How do you grip a surface that mixes greasy side chains, opposite charges and polar groups that would be just as content in water? That is the problem posed by our target, a flagellar basal body-associated FliL family protein from Acetobacteraceae, where the site spans a helix, a strand and a loop. We approach it with a helical minibinder of 87 residues.

Here is the target: MAAALIPAVLAPLHAAQAAEAPKKEFEYVTLGDFTVNLPAASRRMSYVVVSVTLETQAAQTQQFKDLSPRLKQAVLQRLMAMSERQELRPGRTDPTTLRDNLFDSLARIQEEGLKDVVITRLIHS

And here is the starting binder: MEEIAREILRRIFKELKKLGVNFDDFLDELMEHIYKIAVRALEDIGDDLEELKEYLYEMVVNELVAVKPEYADRFREIVSEVLSEFH

Predicted complex (target, then binder):
């Protein structure tokens, strides 16, 4: 495990040719699928499934992964509130409004490094 | 039937809080959300207690498993046990 010293001595000669490959500036953290009950006038269940992925700055990606349980709770809480306001009905679900609502809720937990909230699936039942 | 649904949900969420997870405020919000939705469905369910119990089971479990999948078996067990107390 001491080989790191040898590569460090040789690296200046090889570095004359190379910039390292660019580091990825953003990473993705999958929060998962959220099933949210919708108000319905019948005994049949009405719900929506929302699949949520975060786009994060690489420097903060691990913080978002560590916070995942809190972030999932915040997503479901916001979706429940939106459901009660009739904002998740078929034909009335504005993807931009949905993304903005989720971003706002998650940014209250961890704003630094949160670049976007990506809705990868939105399925009404 | 509304009072029965409310009492069933109150009992379920009282037992869920005993799991010792730090979810109390969240669970209260979830209970109220499910109650509001269930009341709208009661027109079709009427006085069919077994259908109400099946409806509440699915609603509670569906939303909880997304947040805490590691507790899914415990959630199903608790909800089923409470529902078995209503006749």
């Amino acid at each position: 495990m001491a080989a790191a010293l040898i590569p460090a001595v040789l690296a200046p000669l090889h570095a004359a040719q190379a910039a390292e490959a660019p580091k990825k500036e953003f990473e993705y953290v999958t929060l998962g699928d959220f099933t949210v009950n919708l108000p319905a006038a019948s005994r049949r269940m009405s719900y929506v499934v929302v699949s949520v992925t975060l786009e994060t700055q690489a420097a903060q990606t691990q913080q978002f992964k560590d916070l995942s349980p809190r972030l999932k709770q915040a997503v479901l809480q916001r979706l429940m509130a939106m459901s009660e306001r009739q904002e998740l009905r078929p034909g009335r679900t504005d993807p931009t409004t949905l993304r903005d609502n989720l971003f706002d809720s998650l940014a209250r937990i961890q704003e630094e490094g949160l670049k976007d909230v990506v809705i990868t699936r939105l399925i009404h039942s | 039937m509304e009072e029965i649904a409310r009492e069933i949900l109150r009992r379920i969420f009282k037992e869920l809080k005993k799991l010792g997870v730090n979810f109390d405020d969240f669970l209260d919000e979830l209970m109220e959300h499910i109650y509001k939705i269930a009341v709208r469905a009661l027109e079709d369910i009427g006085d069919d207690l077994e259908e109400l119990k099946e409806y509440l089971y699915e609603m509670v479990v569906n939303e909880l498993v997304a947040v805490k999948p590691e507790y899914a078996d415990r959630f199903r067990e608790i909800v089923s046990e409470v529902l078995s107390e209503f006749h």

Every structure and every effect on binding here comes from a computer model's assessment of the interface, and none is measured.

At the outset, the binder's second helix runs along the target helix that carries Gln73, Leu76, Gln77, Met80 and Glu84, then reaches the target loop around Pro39 and Arg43. Its third helix lies beside the target strand, from Phe34 to Asn37. Each candidate makes one mutation in the best design so far and is compared with it.

We begin with p.Glu29Phe, in the second helix, where the glutamate hydrogen-bonds to the target's Gln77. The mutation is predicted to impair binding. The phenylalanine cannot be placed reliably, but its ring cannot make that hydrogen bond, which may account for the loss.

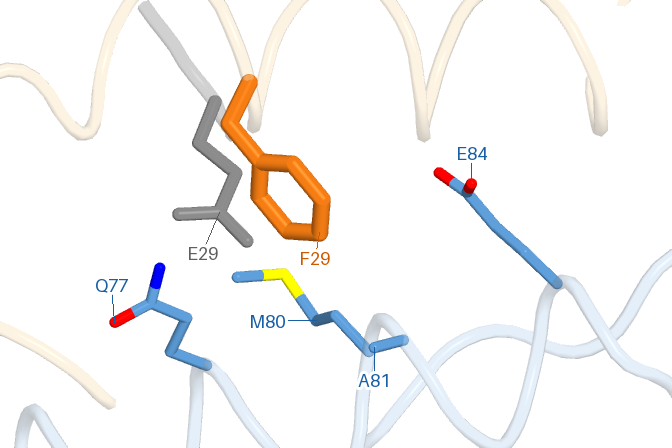
The p.Glu29Phe site, with the old side chain in gray, the new one in orange, and target Gln77, Met80, Ala81 and Glu84 in blue. Only one of the repeated predictions is pictured each time, with dashes for its possible hydrogen bonds; some don't hold up in repeat predictions, and the text doesn't count them.

Over on the third helix, p.Met59Tyr replaces a methionine that rests against the target's Asn37 and hydrogen-bonds to it through its own backbone. Predicted affinity is lower. With no trustworthy geometry, we can only suggest that tyrosine brings its hydroxyl to a place where it finds no partner.

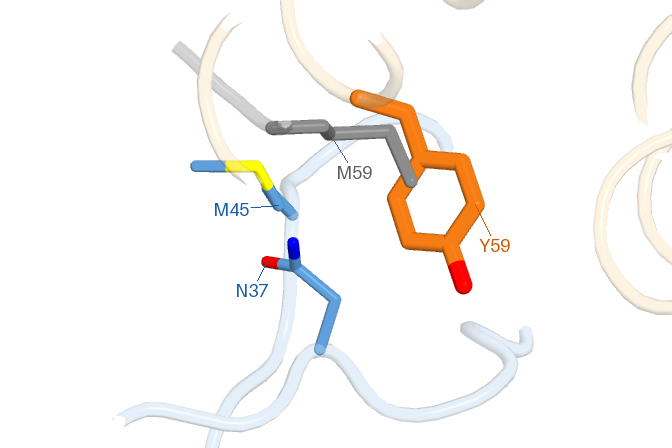
The p.Met59Tyr mutation beside target Asn37 and Met45.

Next comes p.Leu30Tyr, at a second-helix leucine in hydrophobic contact with the target's Met80. Predicted affinity decreases. The new contacts are uncertain, though a rigid ring with a polar tip may be an awkward fit against that methionine.

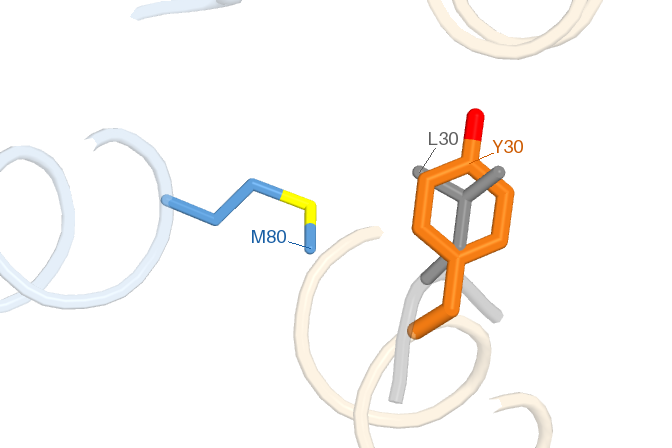
The p.Leu30Tyr mutation beside target Met80.

With p.Ile45Ala, we shorten a residue late in the second helix that only grazes the target's Arg43. Predicted affinity is essentially unchanged, and the isoleucine stays. The model gives no firm placement, but so marginal a contact probably leaves little to lose.

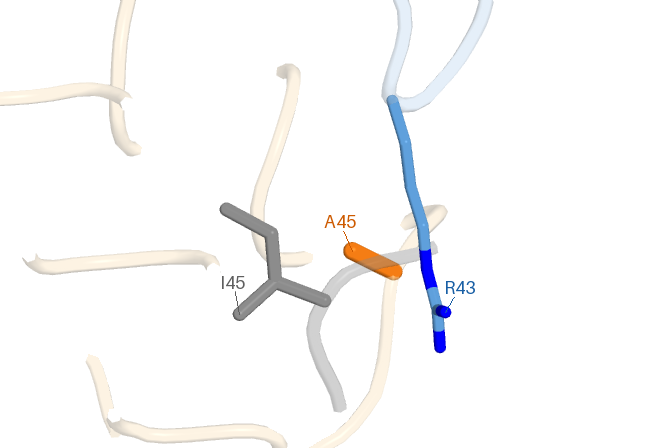
Target Arg43 and the binder's p.Ile45Ala mutation.

Now consider p.Glu51Lys. This third-helix glutamate lies against the target's Arg43 and forms a salt bridge with it. The change is expected to reduce affinity. Although the lysine's position is unresolved, the likely cause is that an attraction has become a meeting of two positive charges.

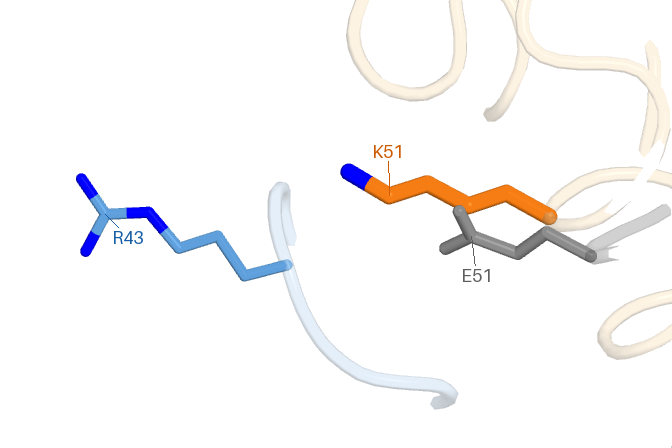
The p.Glu51Lys site with target Arg43.

The candidate p.Ile45Arg returns to the isoleucine at the fringe of the target's Arg43. This time predicted affinity is lower. No dependable structure emerges, but since alanine is tolerated, the trouble probably lies in what arginine adds: length, and a positive charge near another.

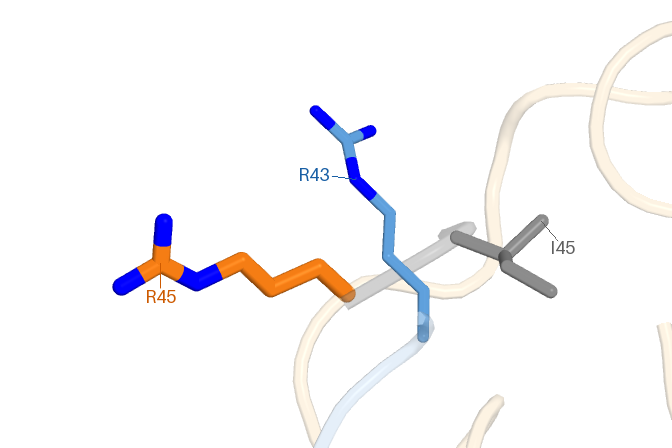
The p.Ile45Arg variant laid onto the earlier design's pose, near target Arg43.

In the middle of the second helix, p.Ile37Phe alters a side chain nestled against the target's Asn37, Leu38 and Pro39. It is predicted to impair binding. We cannot say where the ring settles; it may simply be too large for the place where the target's strand turns into a loop.

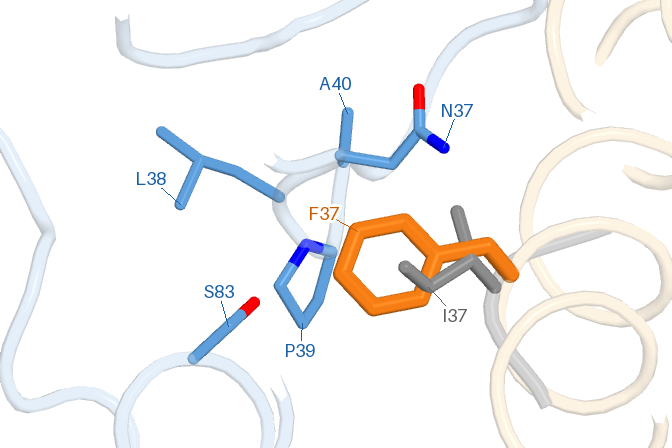
The p.Ile37Phe variant laid onto the earlier design's pose, with target Asn37, Leu38, Pro39, Ala40 and Ser83.

What about p.Glu51Arg, at the glutamate that pairs with the target's Arg43? Predicted affinity decreases, and the bound arrangement is unclear. Lysine and arginine now tell the same story, which suggests that the sign of the charge matters here more than the shape of the group carrying it.

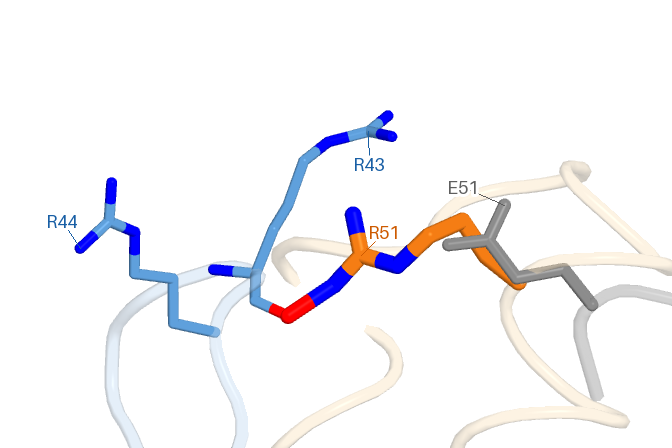
The p.Glu51Arg site with target Arg43 and Arg44.

Near the start of the second helix, p.Phe26Ala removes a ring that lies across the target's Gln73, Leu76 and Gln77. Predicted affinity is lower. The model offers no secure view of the result, but a methyl group could hardly cover the same stretch of helix.

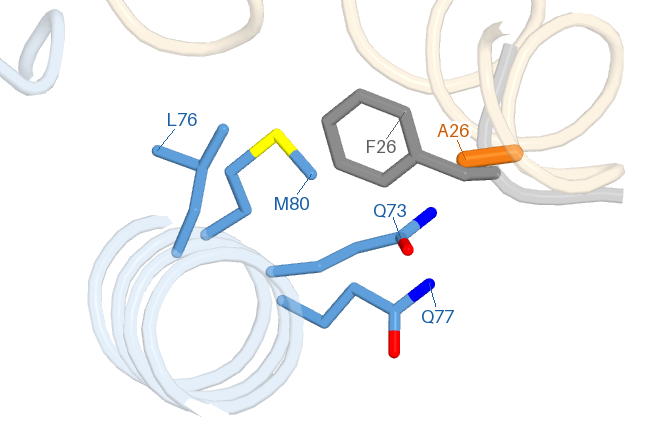
The p.Phe26Ala mutation facing target Gln73, Leu76, Gln77 and Met80.

In the binder loop just before that helix, p.Phe23Tyr adds a hydroxyl to a ring that only brushes the target's Gln73. This is expected to reduce affinity. The tyrosine has no reliable placement, and the faint original contact does not explain the result.

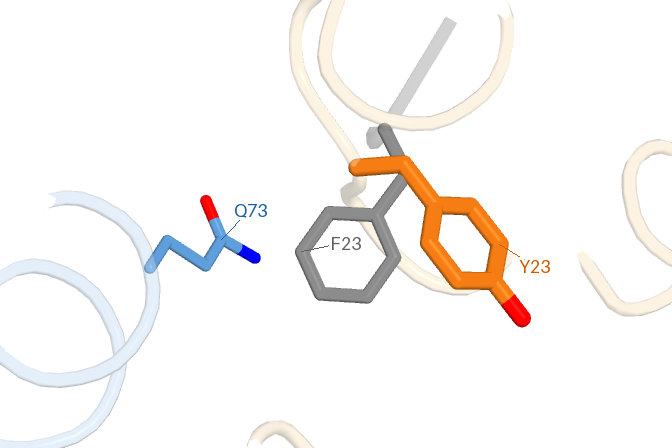
Target Gln73 and the binder's p.Phe23Tyr mutation.

We turn to p.Ala41Lys, where a second-helix alanine sits in glancing contact with the target's Ala40 and Ser42. The mutation is predicted to impair binding. Its contacts remain undetermined, but a long, charged side chain may crowd the target loop.

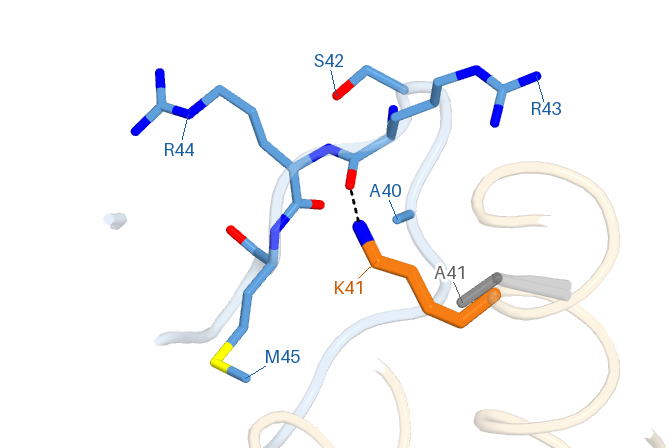
The p.Ala41Lys site with target Ala40, Ser42, Arg43, Arg44 and Met45.

With p.Leu30Met, we revisit the leucine that leans on the target's Met80. Predicted affinity stays about the same, so leucine is retained. The geometry is again uncertain, though a flexible hydrophobic chain of similar size can plausibly stand in where tyrosine cannot.

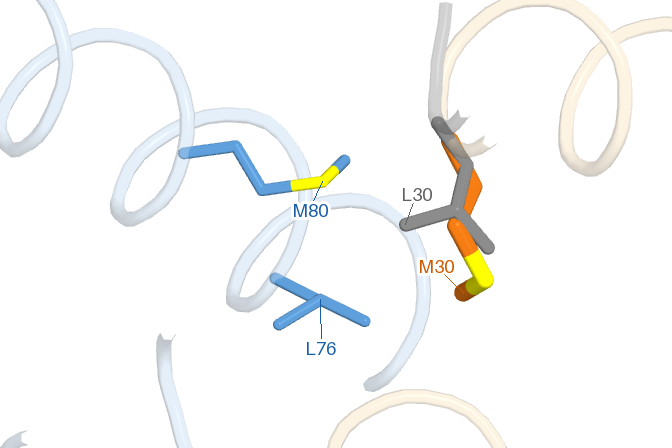
The p.Leu30Met mutation beside target Leu76 and Met80.

On the third helix, p.Asn62Tyr replaces a small amide that touches Thr35 in the target strand. Predicted affinity decreases. Lacking a convincing model of the complex, we can only suspect that the ring is too bulky to lie between helix and strand.

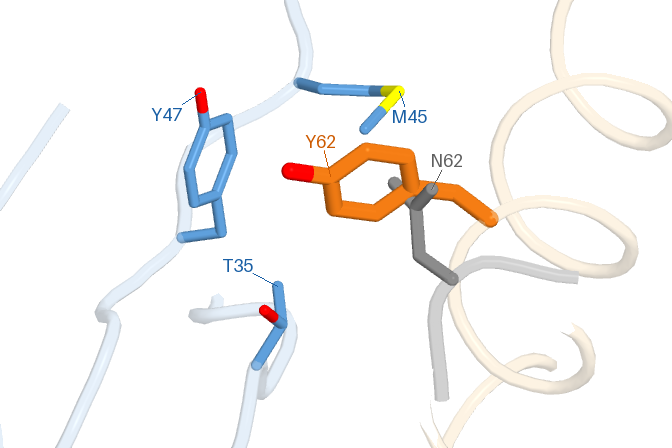
The p.Asn62Tyr site with target Thr35, Met45 and Tyr47.

The candidate p.Ile37Val trims one carbon from the isoleucine that meets the target's Asn37, Leu38 and Pro39. Predicted affinity is lower, and the starting binder remains the best design so far. Valine's contacts are not established, but with both a larger and a smaller residue disfavored, this spot seems to be selective for size and shape.

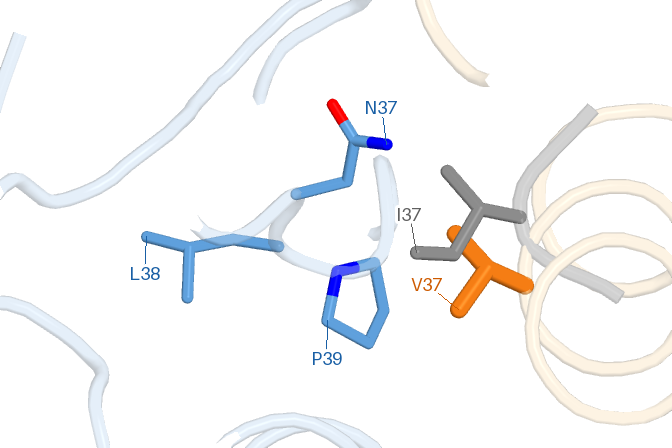
The p.Ile37Val mutation against target Asn37, Leu38 and Pro39.

Now take p.Glu63Gln, in the third helix. The glutamate hydrogen-bonds to both the backbone and the side chain of the target's Asn37, and lies against that residue and Met80. The mutation is predicted to improve binding, and we carry it forward. Gln63 hydrogen-bonds to the target backbone at both Thr35 and Asn37. A carboxylate can only accept hydrogen bonds, whereas an amide also donates, so glutamine probably suits a strand's alternating NH and carbonyl groups better, and should cost less to take out of water. Elsewhere, the binder's Asn62 gains a hydrogen bond to target Asn37, and its Arg40 gains one to the backbone of target Glu84, while a few contacts lapse, including that of binder Ala66 with target Phe34.

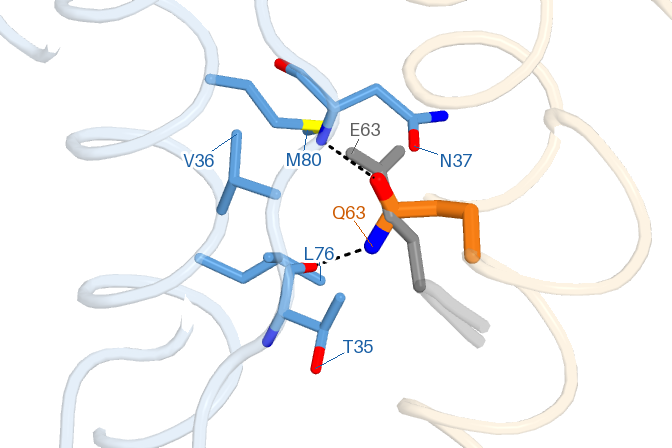
The p.Glu63Gln site with target Thr35, Val36, Asn37, Leu76 and Met80.

One helical turn along, p.Ala66Gln changes an alanine that now touches the target's Thr35. Predicted affinity increases greatly, making this the best design so far. Gln66 reaches the target's Phe34, Thr35 and Leu76, and hydrogen-bonds to the backbone of Thr35. It appears to fill space between strand and helix while adding another polar anchor. The far end of the interface adjusts too: binder Ala41 gains a backbone-to-backbone hydrogen bond with target Ala40, although the binder's Arg40 and Met59 give up their hydrogen bonds to target Glu84 and Asn37, respectively.

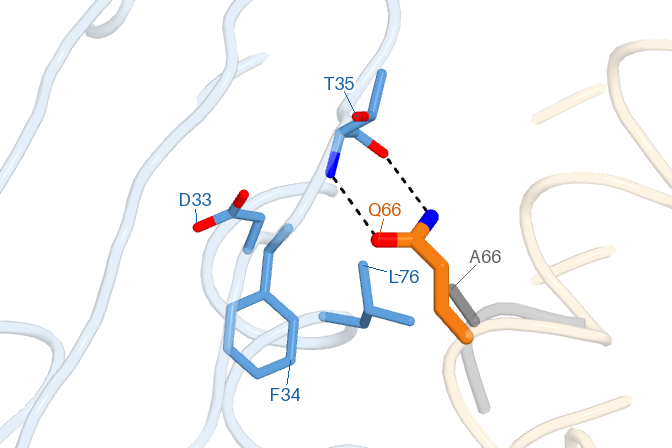
The p.Ala66Gln site, with the old binder laid onto the new pose, beside target Asp33, Phe34, Thr35 and Leu76.

At the same position, p.Gln66Met exchanges that glutamine, with its backbone bond and its contacts to target Phe34, Thr35 and Leu76, for a nonpolar chain of similar length. Predicted affinity is far lower, so glutamine stays. The methionine cannot be located with confidence, but the comparison suggests that reach alone is insufficient and that the amide matters.

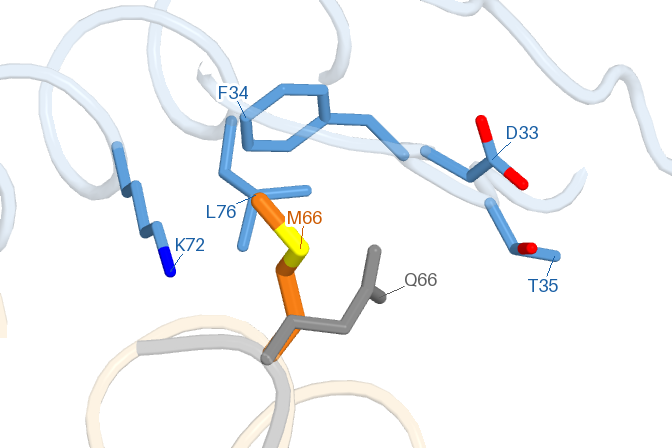
The p.Gln66Met variant laid onto the earlier design's pose, with target Asp33, Phe34, Thr35, Lys72 and Leu76.

Back on the second helix, p.Ala41Val alters the alanine whose backbone now bonds to that of the target's Ala40. It is expected to reduce affinity sharply, and we keep alanine. Valine makes no lasting target contact. Nearby, binder Glu43 loses target Ala41, and binder Asp44 loses both its contact with target Ser42 and a backbone hydrogen bond to Arg43. Taken with the lysine result, this suggests that extra bulk here holds the loop away.

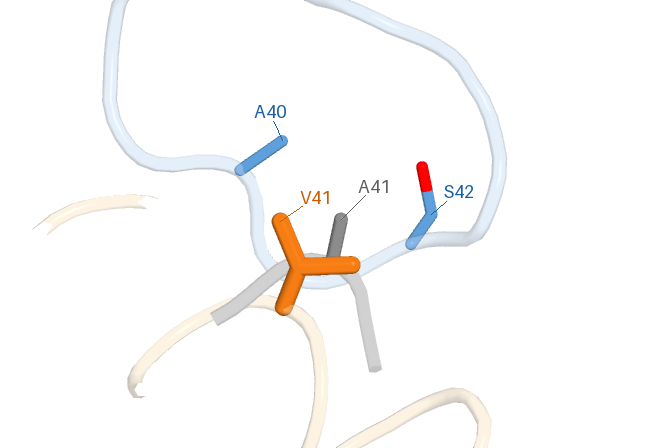
The p.Ala41Val mutation beside target Ala40 and Ser42.

With p.Met59Phe, we return to the third-helix methionine, which now lies against the target's Asn37 and Met45. Predicted affinity is higher, and the mutation is kept. Phenylalanine holds both contacts. Binder Arg40 regains target Pro39, while binder Gln66 and Val67 lose their close packing with target Thr35 and Gln73, respectively. A rigid ring may offer a better surface to the same partners. Tyrosine's poorer showing could reflect its hydroxyl, but it was tried before either glutamine was present, so the comparison is imperfect.

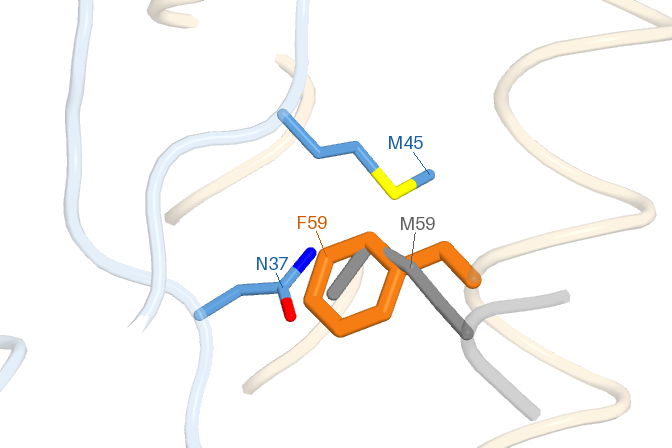
The p.Met59Phe mutation beside target Asn37 and Met45.

The best design overall is therefore p.Met59Phe + p.Glu63Gln + p.Ala66Gln. Its predicted affinity is far higher than that of the starting binder, and its interface is modelled with confidence.

Here is its sequence: MEEIAREILRRIFKELKKLGVNFDDFLDELMEHIYKIAVRALEDIGDDLEELKEYLYEFVVNQLVQVKPEYADRFREIVSEVLSEFH

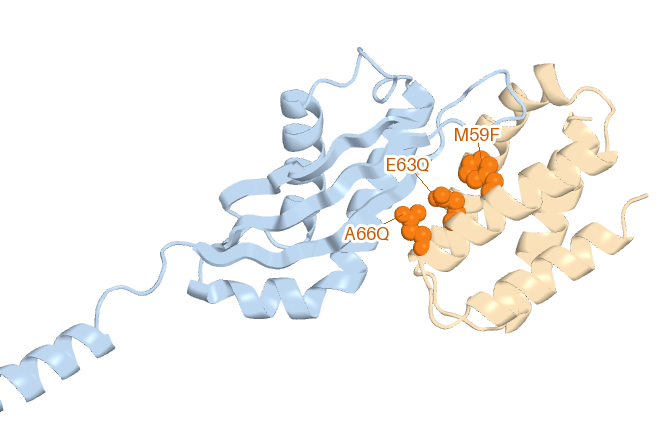
The whole final complex, with the target in pale blue, the binder in pale orange, and side chains that differ from the start as orange spheres.

So what does this target want? Along its strand, the predictions favor neutral amides that can reach the backbone: glutamines at binder positions 63 and 66, both hydrogen-bonded to target Thr35 in the final model. Beside them, they favor phenylalanine at 59, against target Asn37 and Met45. Facing the target helix, they favor keeping the binder's aromatic Phe26 and hydrogen-bonding Glu29, with leucine or methionine at 30. Binder His33 and Lys36 also engage target Glu84, though neither is varied here.

At the target loop, the predictions favor isoleucine at binder position 37, a small alanine at 41 that lets the backbones meet, and acidic surroundings for target Arg43, supplied by binder Asp44 and Glu51. They disfavor positive charge at binder positions 45 and 51, added bulk at 37 and 41, tyrosine at 23, 30, 59 or 62, and trading the amide at 66 for a merely hydrophobic chain.